# Reading a nanobody interface on a MIP18 family-like protein

Our target is a bacterial protein containing a MIP18 family-like domain. The site combines helical surface with neighboring loops.

Target sequence: MINTETVLKALEDVVDPELGYSVVELGLIYRVKVEGKRVEIDFTLTSFGCPLADLLTADIEAAVRSLHPAAEPVTTLVWDPPWGPERMNEEARLDLGYPV

Starting nanobody: EVQLVESGGRLVRTGGSLRLSCAASGRTSGIYYIGWFRQAPGKEREVVAAIFWSDGSPWHADFVKGRFTISRDNAKNTVYLQMNSLKPEDTAVYYCAAVVKRSGGRGTTRYWGQGTQVTVSS

Backbone model:
């Protein structure tokens, strides 16, 4: 079943390989919109020019497709608002050494 | 760590029937679904049908509804695609694929079989 809840659950398995936390834990997912099998996802990166954009895009789309073979992920990389460490959950901030 | 072997593809006449088999082995406990995909020459691979592992629910693409039926034999970890009322447009290499949660970690992966050729003649 594809809905916002199941999409976000699937995205918990998409990991930033440099930081070791999921895109959800890092606060990188800005928007999820589900219309039937079409799944729109706006995401960002922790820094502009990060070389992981293509990797994370592919992993996000694979996670969406794990919910249904006909799923149609539409990913958009966005930069507004800019990401900051305050978007991470508290556990990730502490583990990565960011101030609280 | 999932291996998939397709079988059953052959030449059939328009209007004929054919049953494809996909035998899964290895770590099958993490499968989300097994699906049938097809790729005709010069075309992109497209999903035909799938069966969800948790409850055995089938799904079929609209262009095959009423003609193709996916099913599963739980005892053998085998998925079947019954193909009836075949048309020349159904000519393609048919692949099964398993979408699987990675063991010991996070993420998903997809395993593909080697494909089986279905040819439908006029």
């Amino acid at each position: 079943m594809i809905n916002t809840e199941t999409v976000l659950k699937a995205l918990e398995d998409v990991v930033d390989p440099e930081l070791g936390y999921s895109v959800v834990e890092l606060g990188l997912i800005y928007r999820v919109k589900v219309e039937g099998k079409r799944v729109e996802i706006d995401f960002t990166l922790t820094s502009f020019g990060c070389p992981l954009a293509d990797l994370l895009t592919a992993d996000i789309e694979a996670a969406v497709r794990s919910l249904h073979p006909a799923a149609e992920p539409v990913t958009t990389l966005v930069w507004d608002p800019p990401w900051g460490p305050e978007r991470m959950n508290e556990e990730a901030r502490l583990d990565l050494g960011y101030p609280v | 760590e999932v291996q998939l072997v397709e079988s059953g593809g052959r030449l059939v006449r328009t209007g004929g029937s054919l049953r494809l088999s996909c035998a899964a082995s290895g770590r099958t406990s993490g499968i989300y679904y097994i699906g049938w995909f097809r790729q005709a020459p010069g075309k992109e691979r497209e999903v035909v049908a799938a069966i969800f592992w948790s409850d055995g629910s089938p799904w079929h693409a609209d262009f095959v509804k009423g003609r193709f039926t996916i099913s599963r034999d739980n005892a053998k970890n085998t998925v079947y695609l019954q193909m009836n009322s075949l048309k020349p447009e159904d000519t393609a290499v048919y692949y099964c694929a398993a979408v699987v949660k990675r063991s010991g970690g996070r993420g998903t992966t997809r395993y593909w079989g080697q494909g089986t050729q279905v040819t439908v003649s006029s």

The target's helices contribute Asp13, Asp59, Ala62, Ala63, Arg65, Ser66 and Leu67, and its loops add Val15, His68, Pro69 and Ala70. Numbering is sequential along each chain, with no antibody scheme.

The structures here are computed rather than measured, so read every binding effect as a prediction. Each step swaps residues in the reference, our best binder so far.

## Step 1: K101R

Should we consider K101R, in the binder's CDR3 loop, a downgrade from the starting design?

Prediction: No, essentially a lateral move. Lys101 forms a salt bridge with target Asp13, which arginine only grazes. Binder Arg102 gains a bridge to target Asp59, while binder Arg106 loses contact with target Glu12 and Asp13. These changes may cancel, and we keep lysine.

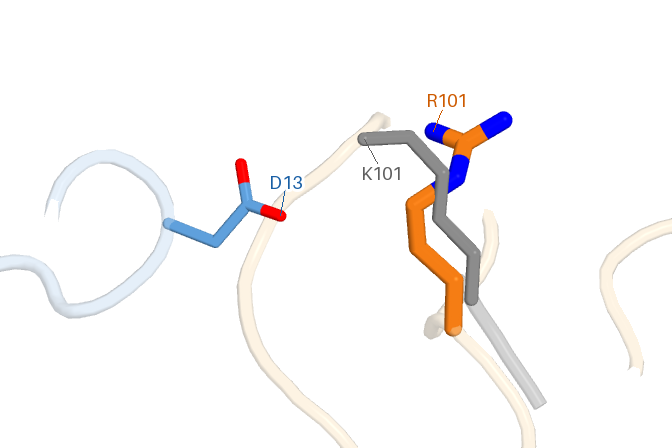
K101R beside target Asp13, with the old side chain gray, the new one orange and the target blue. Only one of the repeated predictions is pictured each time, with dashes for its possible hydrogen bonds; some don't hold up in repeat predictions, and the text doesn't count them.

## Step 2: R106H

Does R106H, also in CDR3, retain, exceed or fall short of the reference's binding?

Prediction: It exceeds it. Arg106 hydrogen-bonds to the target's Glu12 backbone, rests against Asp13 and Val15, and pairs with Glu25. The smaller, mostly neutral histidine keeps just the Val15 contact, so the contacts do not explain the gain. His106 joins the reference.

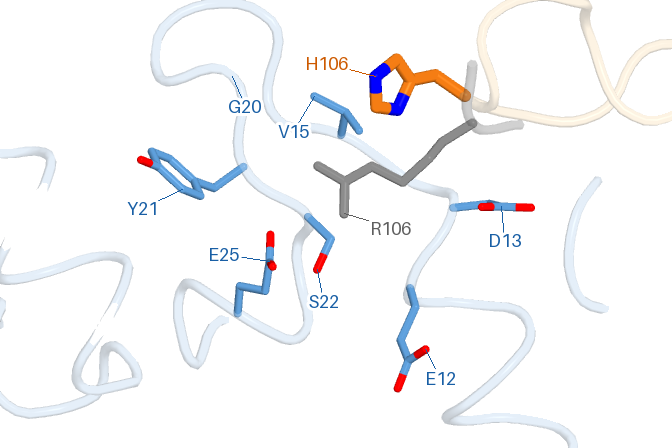
R106H with target residues including Glu12, Asp13, Val15 and Glu25.

## Step 3: Y32F and G107I

Could Y32F in CDR1, together with G107I in CDR3, cost the binder some grip?

Prediction: Yes, the grip loosens greatly. Tyr32 lies against target Ser66, and Gly107 makes a backbone-to-backbone hydrogen bond with target Asp13. One swap removes a hydroxyl, and the other adds bulk where the backbones meet. The variant cannot be placed reliably, and this pair alone cannot tell us which swap matters.

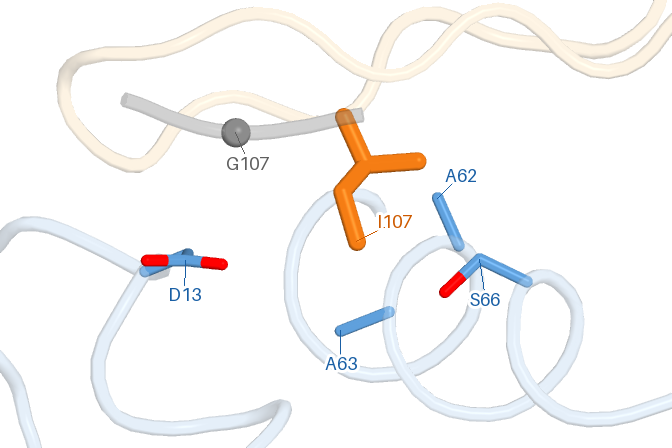
G107I with target Asp13, Ala62, Ala63 and Ser66.

## Step 4: Y33E

Does Y33E, in CDR1, affect how the nanobody binds?

Prediction: It seems to, as binding weakens sharply. Tyr33 hydrogen-bonds to the target's Arg65 backbone and nestles against Ser66, His68 and Pro69. With glutamate there is no dependable pose. A flexible, charged side chain probably cannot replace a ring that both fills space and positions a hydrogen-bond donor.

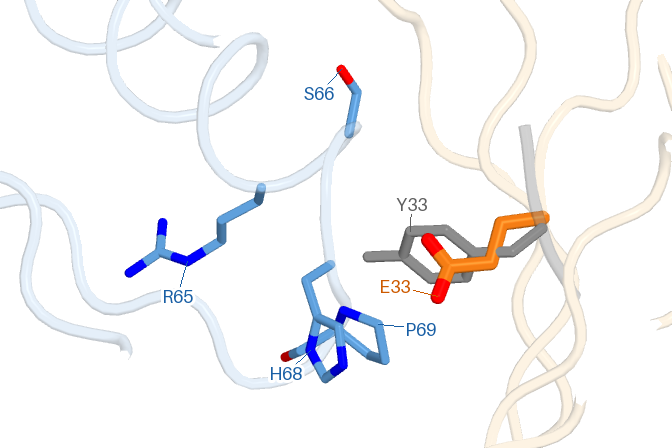
Y33E laid onto the reference's pose, with target Arg65, Ser66, His68 and Pro69.

## Step 5: Y33D and F52V

Would we prefer Y33D plus the CDR2 swap F52V for engaging the target?

Prediction: No, the reference binds far better. Tyr33 and Phe52 both press against target His68 and Pro69. The variant's placement is uncertain, but two short side chains would plausibly leave that loop poorly covered.

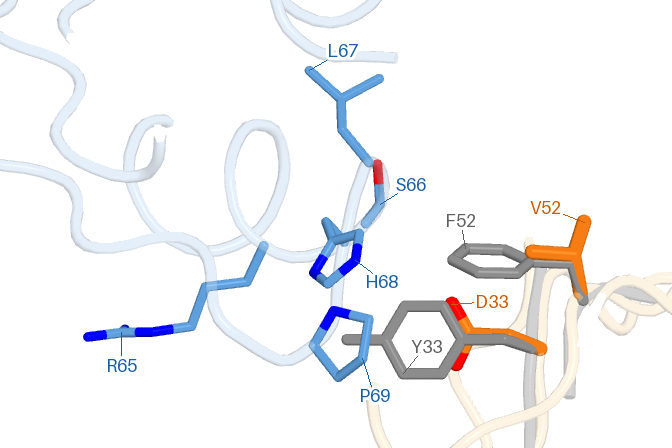
Y33D and F52V laid onto the reference's pose, with target Arg65 through Pro69.

## Step 6: F52R

Is F52R a downgrade from the reference?

Prediction: Yes, a large one. Phenylalanine offers target His68 and Pro69 a flat, nonpolar face, whereas arginine yields no trustworthy arrangement. Burying its charge there without an acidic partner is likely to be costly.

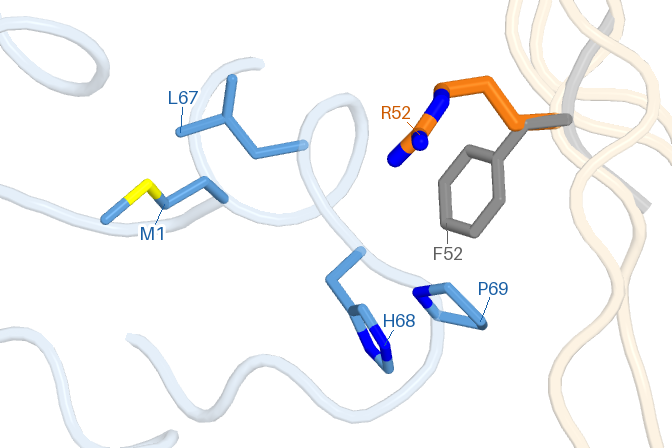
F52R laid onto the reference's pose, with target Met1, Leu67, His68 and Pro69.

## Step 7: F52W

Does F52W match, exceed or fall short of the reference's binding?

Prediction: It falls short. Tryptophan remains aromatic and costs less than arginine, but we cannot tell whether it preserves the contacts with target His68 and Pro69. Its larger ring system may fit poorly, suggesting that shape matters too.

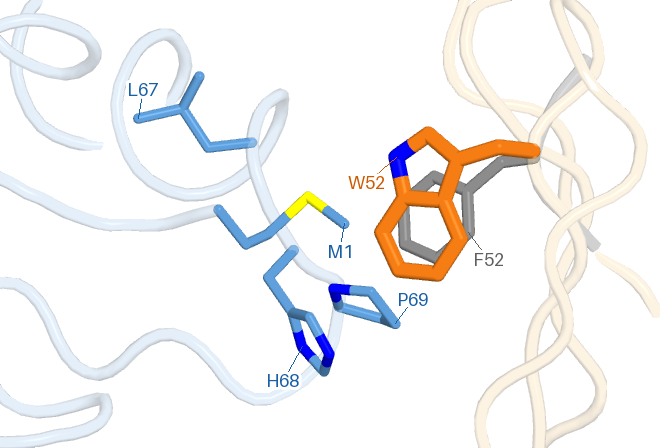
F52W with target Met1, Leu67, His68 and Pro69.

## Step 8: T108N

Could T108N, in CDR3, loosen the binder's hold?

Prediction: Yes, considerably. Thr108 sits against target Ala62 and Ser66, and the asparagine variant finds no convincing pose. Both side chains are polar, so threonine's methyl group and compact branching may be what suits this helix.

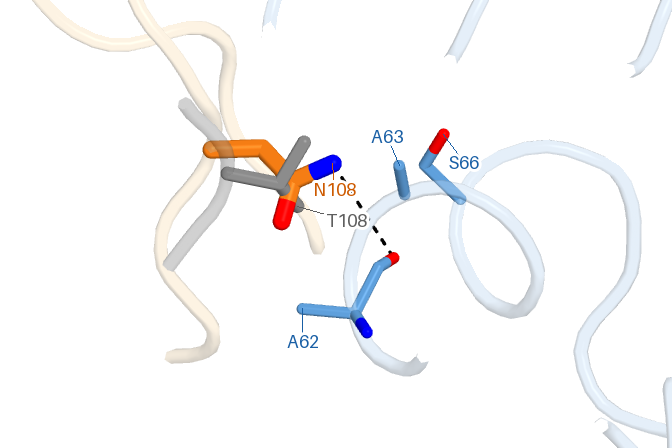
T108N with target Ala62, Ala63 and Ser66.

## Step 9: V100A and T109S

Do the CDR3 swaps V100A and T109S affect binding?

Prediction: They seem to, as binding improves. Neither position touches the target steadily before or after, so contacts offer no explanation. Smaller side chains might help the loop settle, though we cannot credit either individually. Both enter the reference.

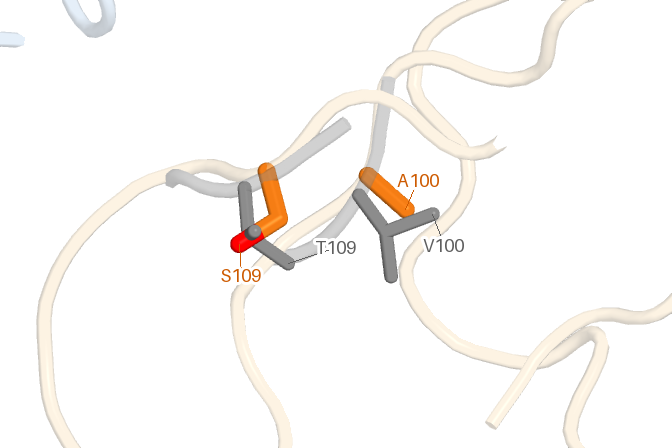
V100A and T109S, with no target residue near enough to draw.

## Step 10: Y33R and H106R

Would Y33R with H106R be preferred over the reference?

Prediction: No, the reference binds much better. In it, His106 touches target Val15 and now also contacts Asp13, with a hydrogen bond. The variant, whose pose is unresolved, undoes step 2 and removes the Tyr33 ring from beside target Pro69. Both swaps may contribute.

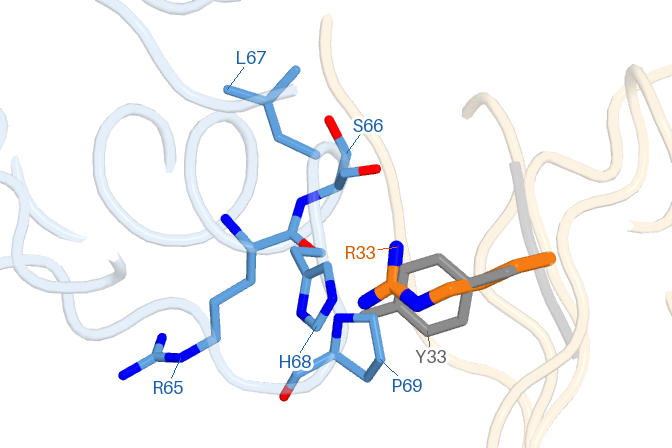
Y33R laid onto the reference's pose, with target Arg65 through Pro69.

## Step 11: Y33R and G107S

Should we count Y33R with G107S as a downgrade?

Prediction: Yes, a steep one, with no reliable pose. Arginine replaces tyrosine's ring with a positive charge near target Arg65. Serine may restrict the backbone through which Gly107 bonds to target Asp13. We cannot separate these effects.

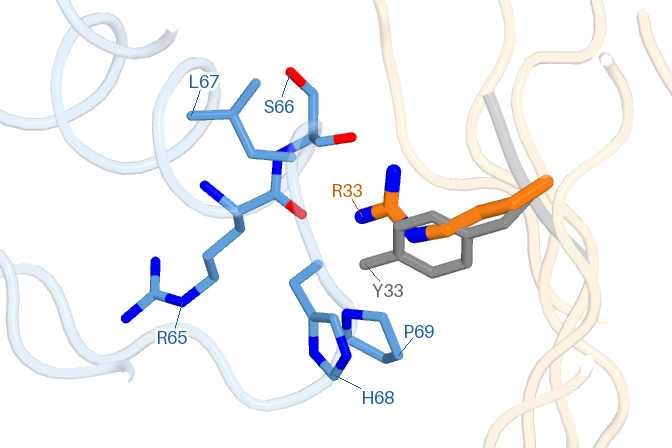
Y33R overlaid on the reference's pose, beside target Arg65 through Pro69.

## Step 12: Y33L and G107S

Does Y33L with G107S retain, exceed or fall short of the reference's binding?

Prediction: It falls far short, and its placement is unclear. Leucine is nonpolar but lacks tyrosine's flat ring and has no hydroxyl to offer the target's Arg65 backbone. Hydrophobicity may be insufficient, although the serine beside target Asp13 could also be responsible.

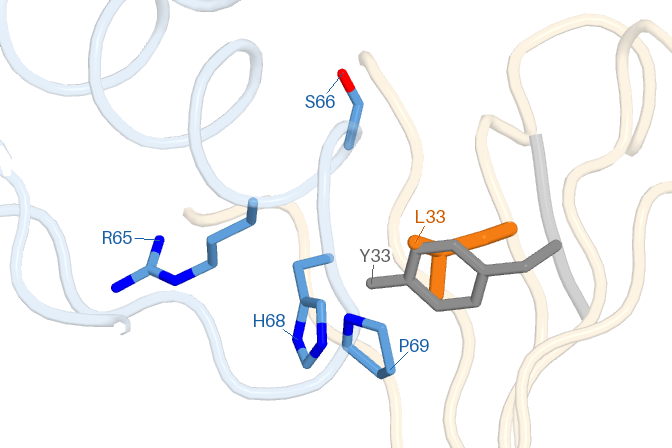
Y33L with target Arg65, Ser66, His68 and Pro69.

## Step 13: T108Y

Could T108Y cost the binder some of its grip?

Prediction: Yes, much of it. Threonine fits against target Ala62 and Ser66, while tyrosine leaves the pose in doubt. A large ring probably needs more room than this helix face allows.

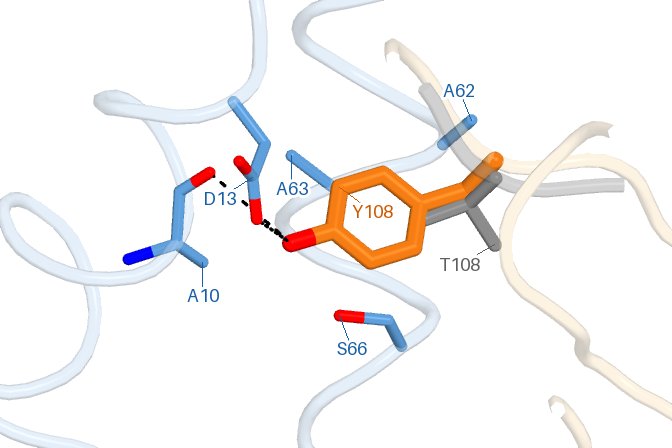
T108Y with target Ala10, Asp13, Ala62, Ala63 and Ser66.

## Step 14: V99L

Does V99L, in CDR3, make a difference to binding?

Prediction: Apparently so, as binding weakens greatly. Val99 touches target Ser66, and leucine gives no secure placement. It is only one carbon larger but branches farther out, so we may be seeing a tight steric fit.

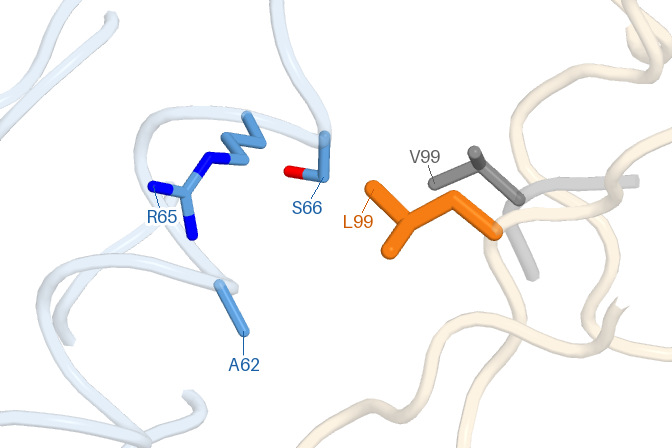
V99L with target Ala62, Arg65 and Ser66.

## Step 15: Y33R and W59H

Would we choose Y33R plus the CDR2 swap W59H over the reference?

Prediction: No, the reference binds far better. Trp59 spans target His68, Pro69 and Ala70, and histidine offers less surface. The new contacts are uncertain, and because Tyr33 also goes, tryptophan's own contribution remains unknown.

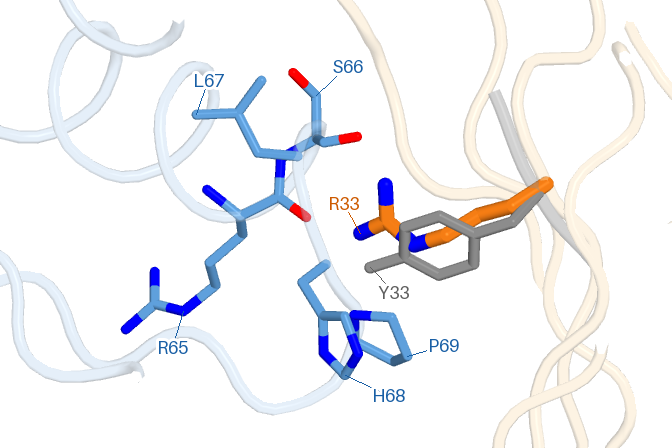
Y33R set onto the reference's pose, near target Arg65 through Pro69.

## Step 16: R110T

Is R110T, in CDR3, a downgrade from the reference?

Prediction: No, a large upgrade. Binder Arg110 holds its positive charge close to target Arg65, while neutral threonine makes no lasting target contact. Relief of repulsion is the likely reason: a swap can help without making a contact of its own. We carry Thr110 forward.

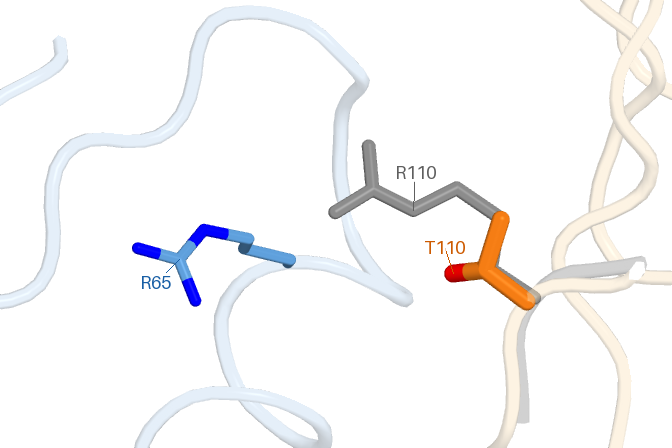
R110T with target Arg65.

## Step 17: F52L

Does F52L keep, exceed or fall short of the reference's binding?

Prediction: It falls short. Leucine still reaches target Pro69 but loses His68, and the binder's framework residue Val47 also loses its contact with Pro69. The phenylalanine ring seems to support the packing around it.

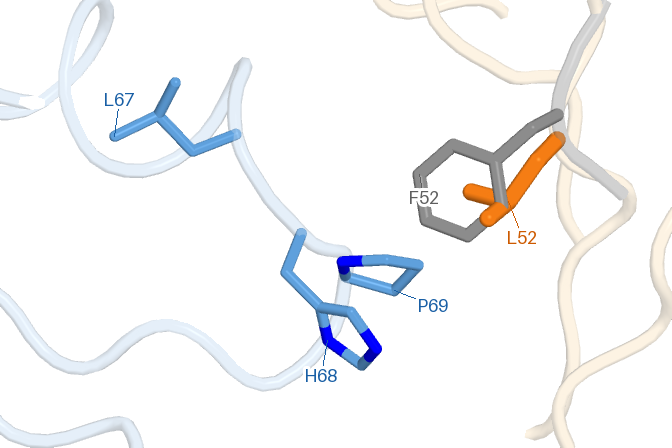
F52L with target Leu67, His68 and Pro69.

## Step 18: Y32L and F52L

Could Y32L and F52L together loosen the grip?

Prediction: Yes, severely, leaving no credible pose. The loss is greater than with F52L alone, which suggests that Tyr32's ring against target Ser66 matters, at least once Phe52 is gone.

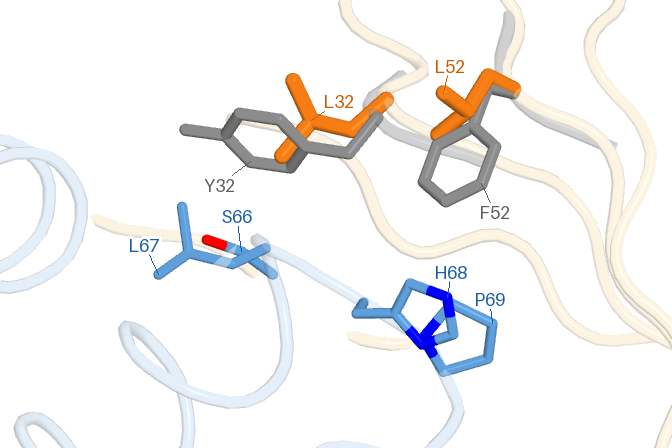
Y32L and F52L laid onto the reference's pose, with target Ser66 through Pro69.

## Step 19: G107I

Would G107I alone be preferred for engaging the target?

Prediction: No, the reference binds far better. Glycine's backbone hydrogen bonds to target Asp13 disappear, isoleucine merely brushes target Asp59, and binder Arg102 loses its salt bridge to that residue. The added bulk probably displaces the loop, and could be enough to account for step 3.

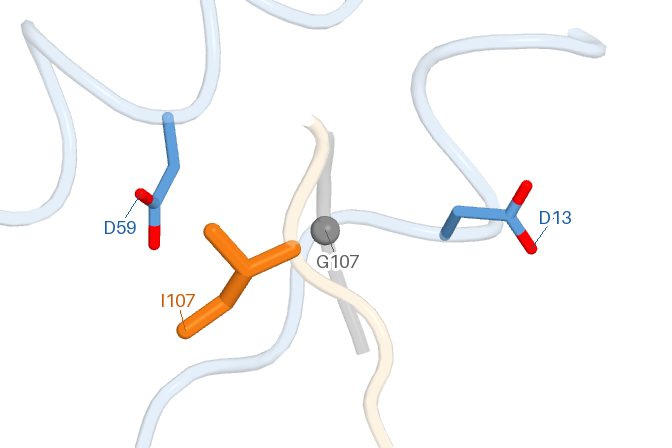
G107I with target Asp13 and Asp59.

## What does this target want?

The best design carries R106H, V100A, T109S and R110T. It has a confidently modeled interface and is predicted to bind far better than the start.

Final nanobody: EVQLVESGGRLVRTGGSLRLSCAASGRTSGIYYIGWFRQAPGKEREVVAAIFWSDGSPWHADFVKGRFTISRDNAKNTVYLQMNSLKPEDTAVYYCAAVAKRSGGHGTSTYWGQGTQVTVSS

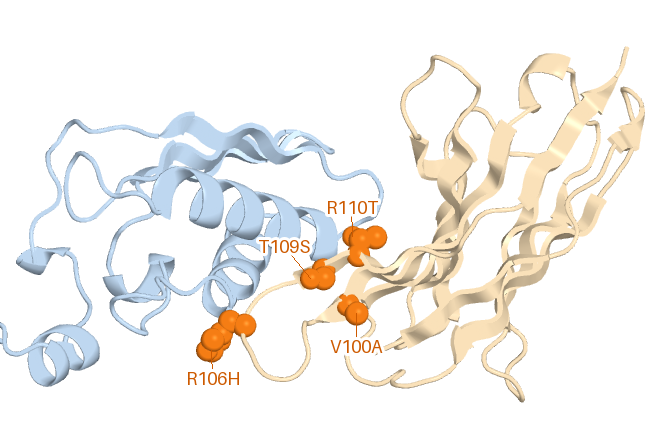
The final complex, with the target pale blue, the binder pale orange and side chains that differ from the start as orange spheres.

The predictions favor aromatic cover over the target's Ser66, His68 and Pro69. On the binder, that means Tyr33 for its ring and hydrogen bond, and Phe52 over larger, aliphatic or charged replacements. Tyr32 and Trp59 extend this cover, though neither is swapped alone, and the untested Val47 and Ala50 add small nonpolar contacts.

In CDR3, they favor compact, branched Val99 and Thr108 against the helix, Gly107 for close backbone approach to target Asp13, and histidine over arginine at 106. The smaller Ala100 and Ser109 are favored as a pair.

Charge depends on its neighbors. Binder Lys101 and Arg102 pair with target Asp13 and Asp59, while neutral threonine is favored at 110. For predicted binding, avoid positive charge near target Arg65, extra bulk at binder positions 99, 107 and 108, and loss of the rings around target Pro69.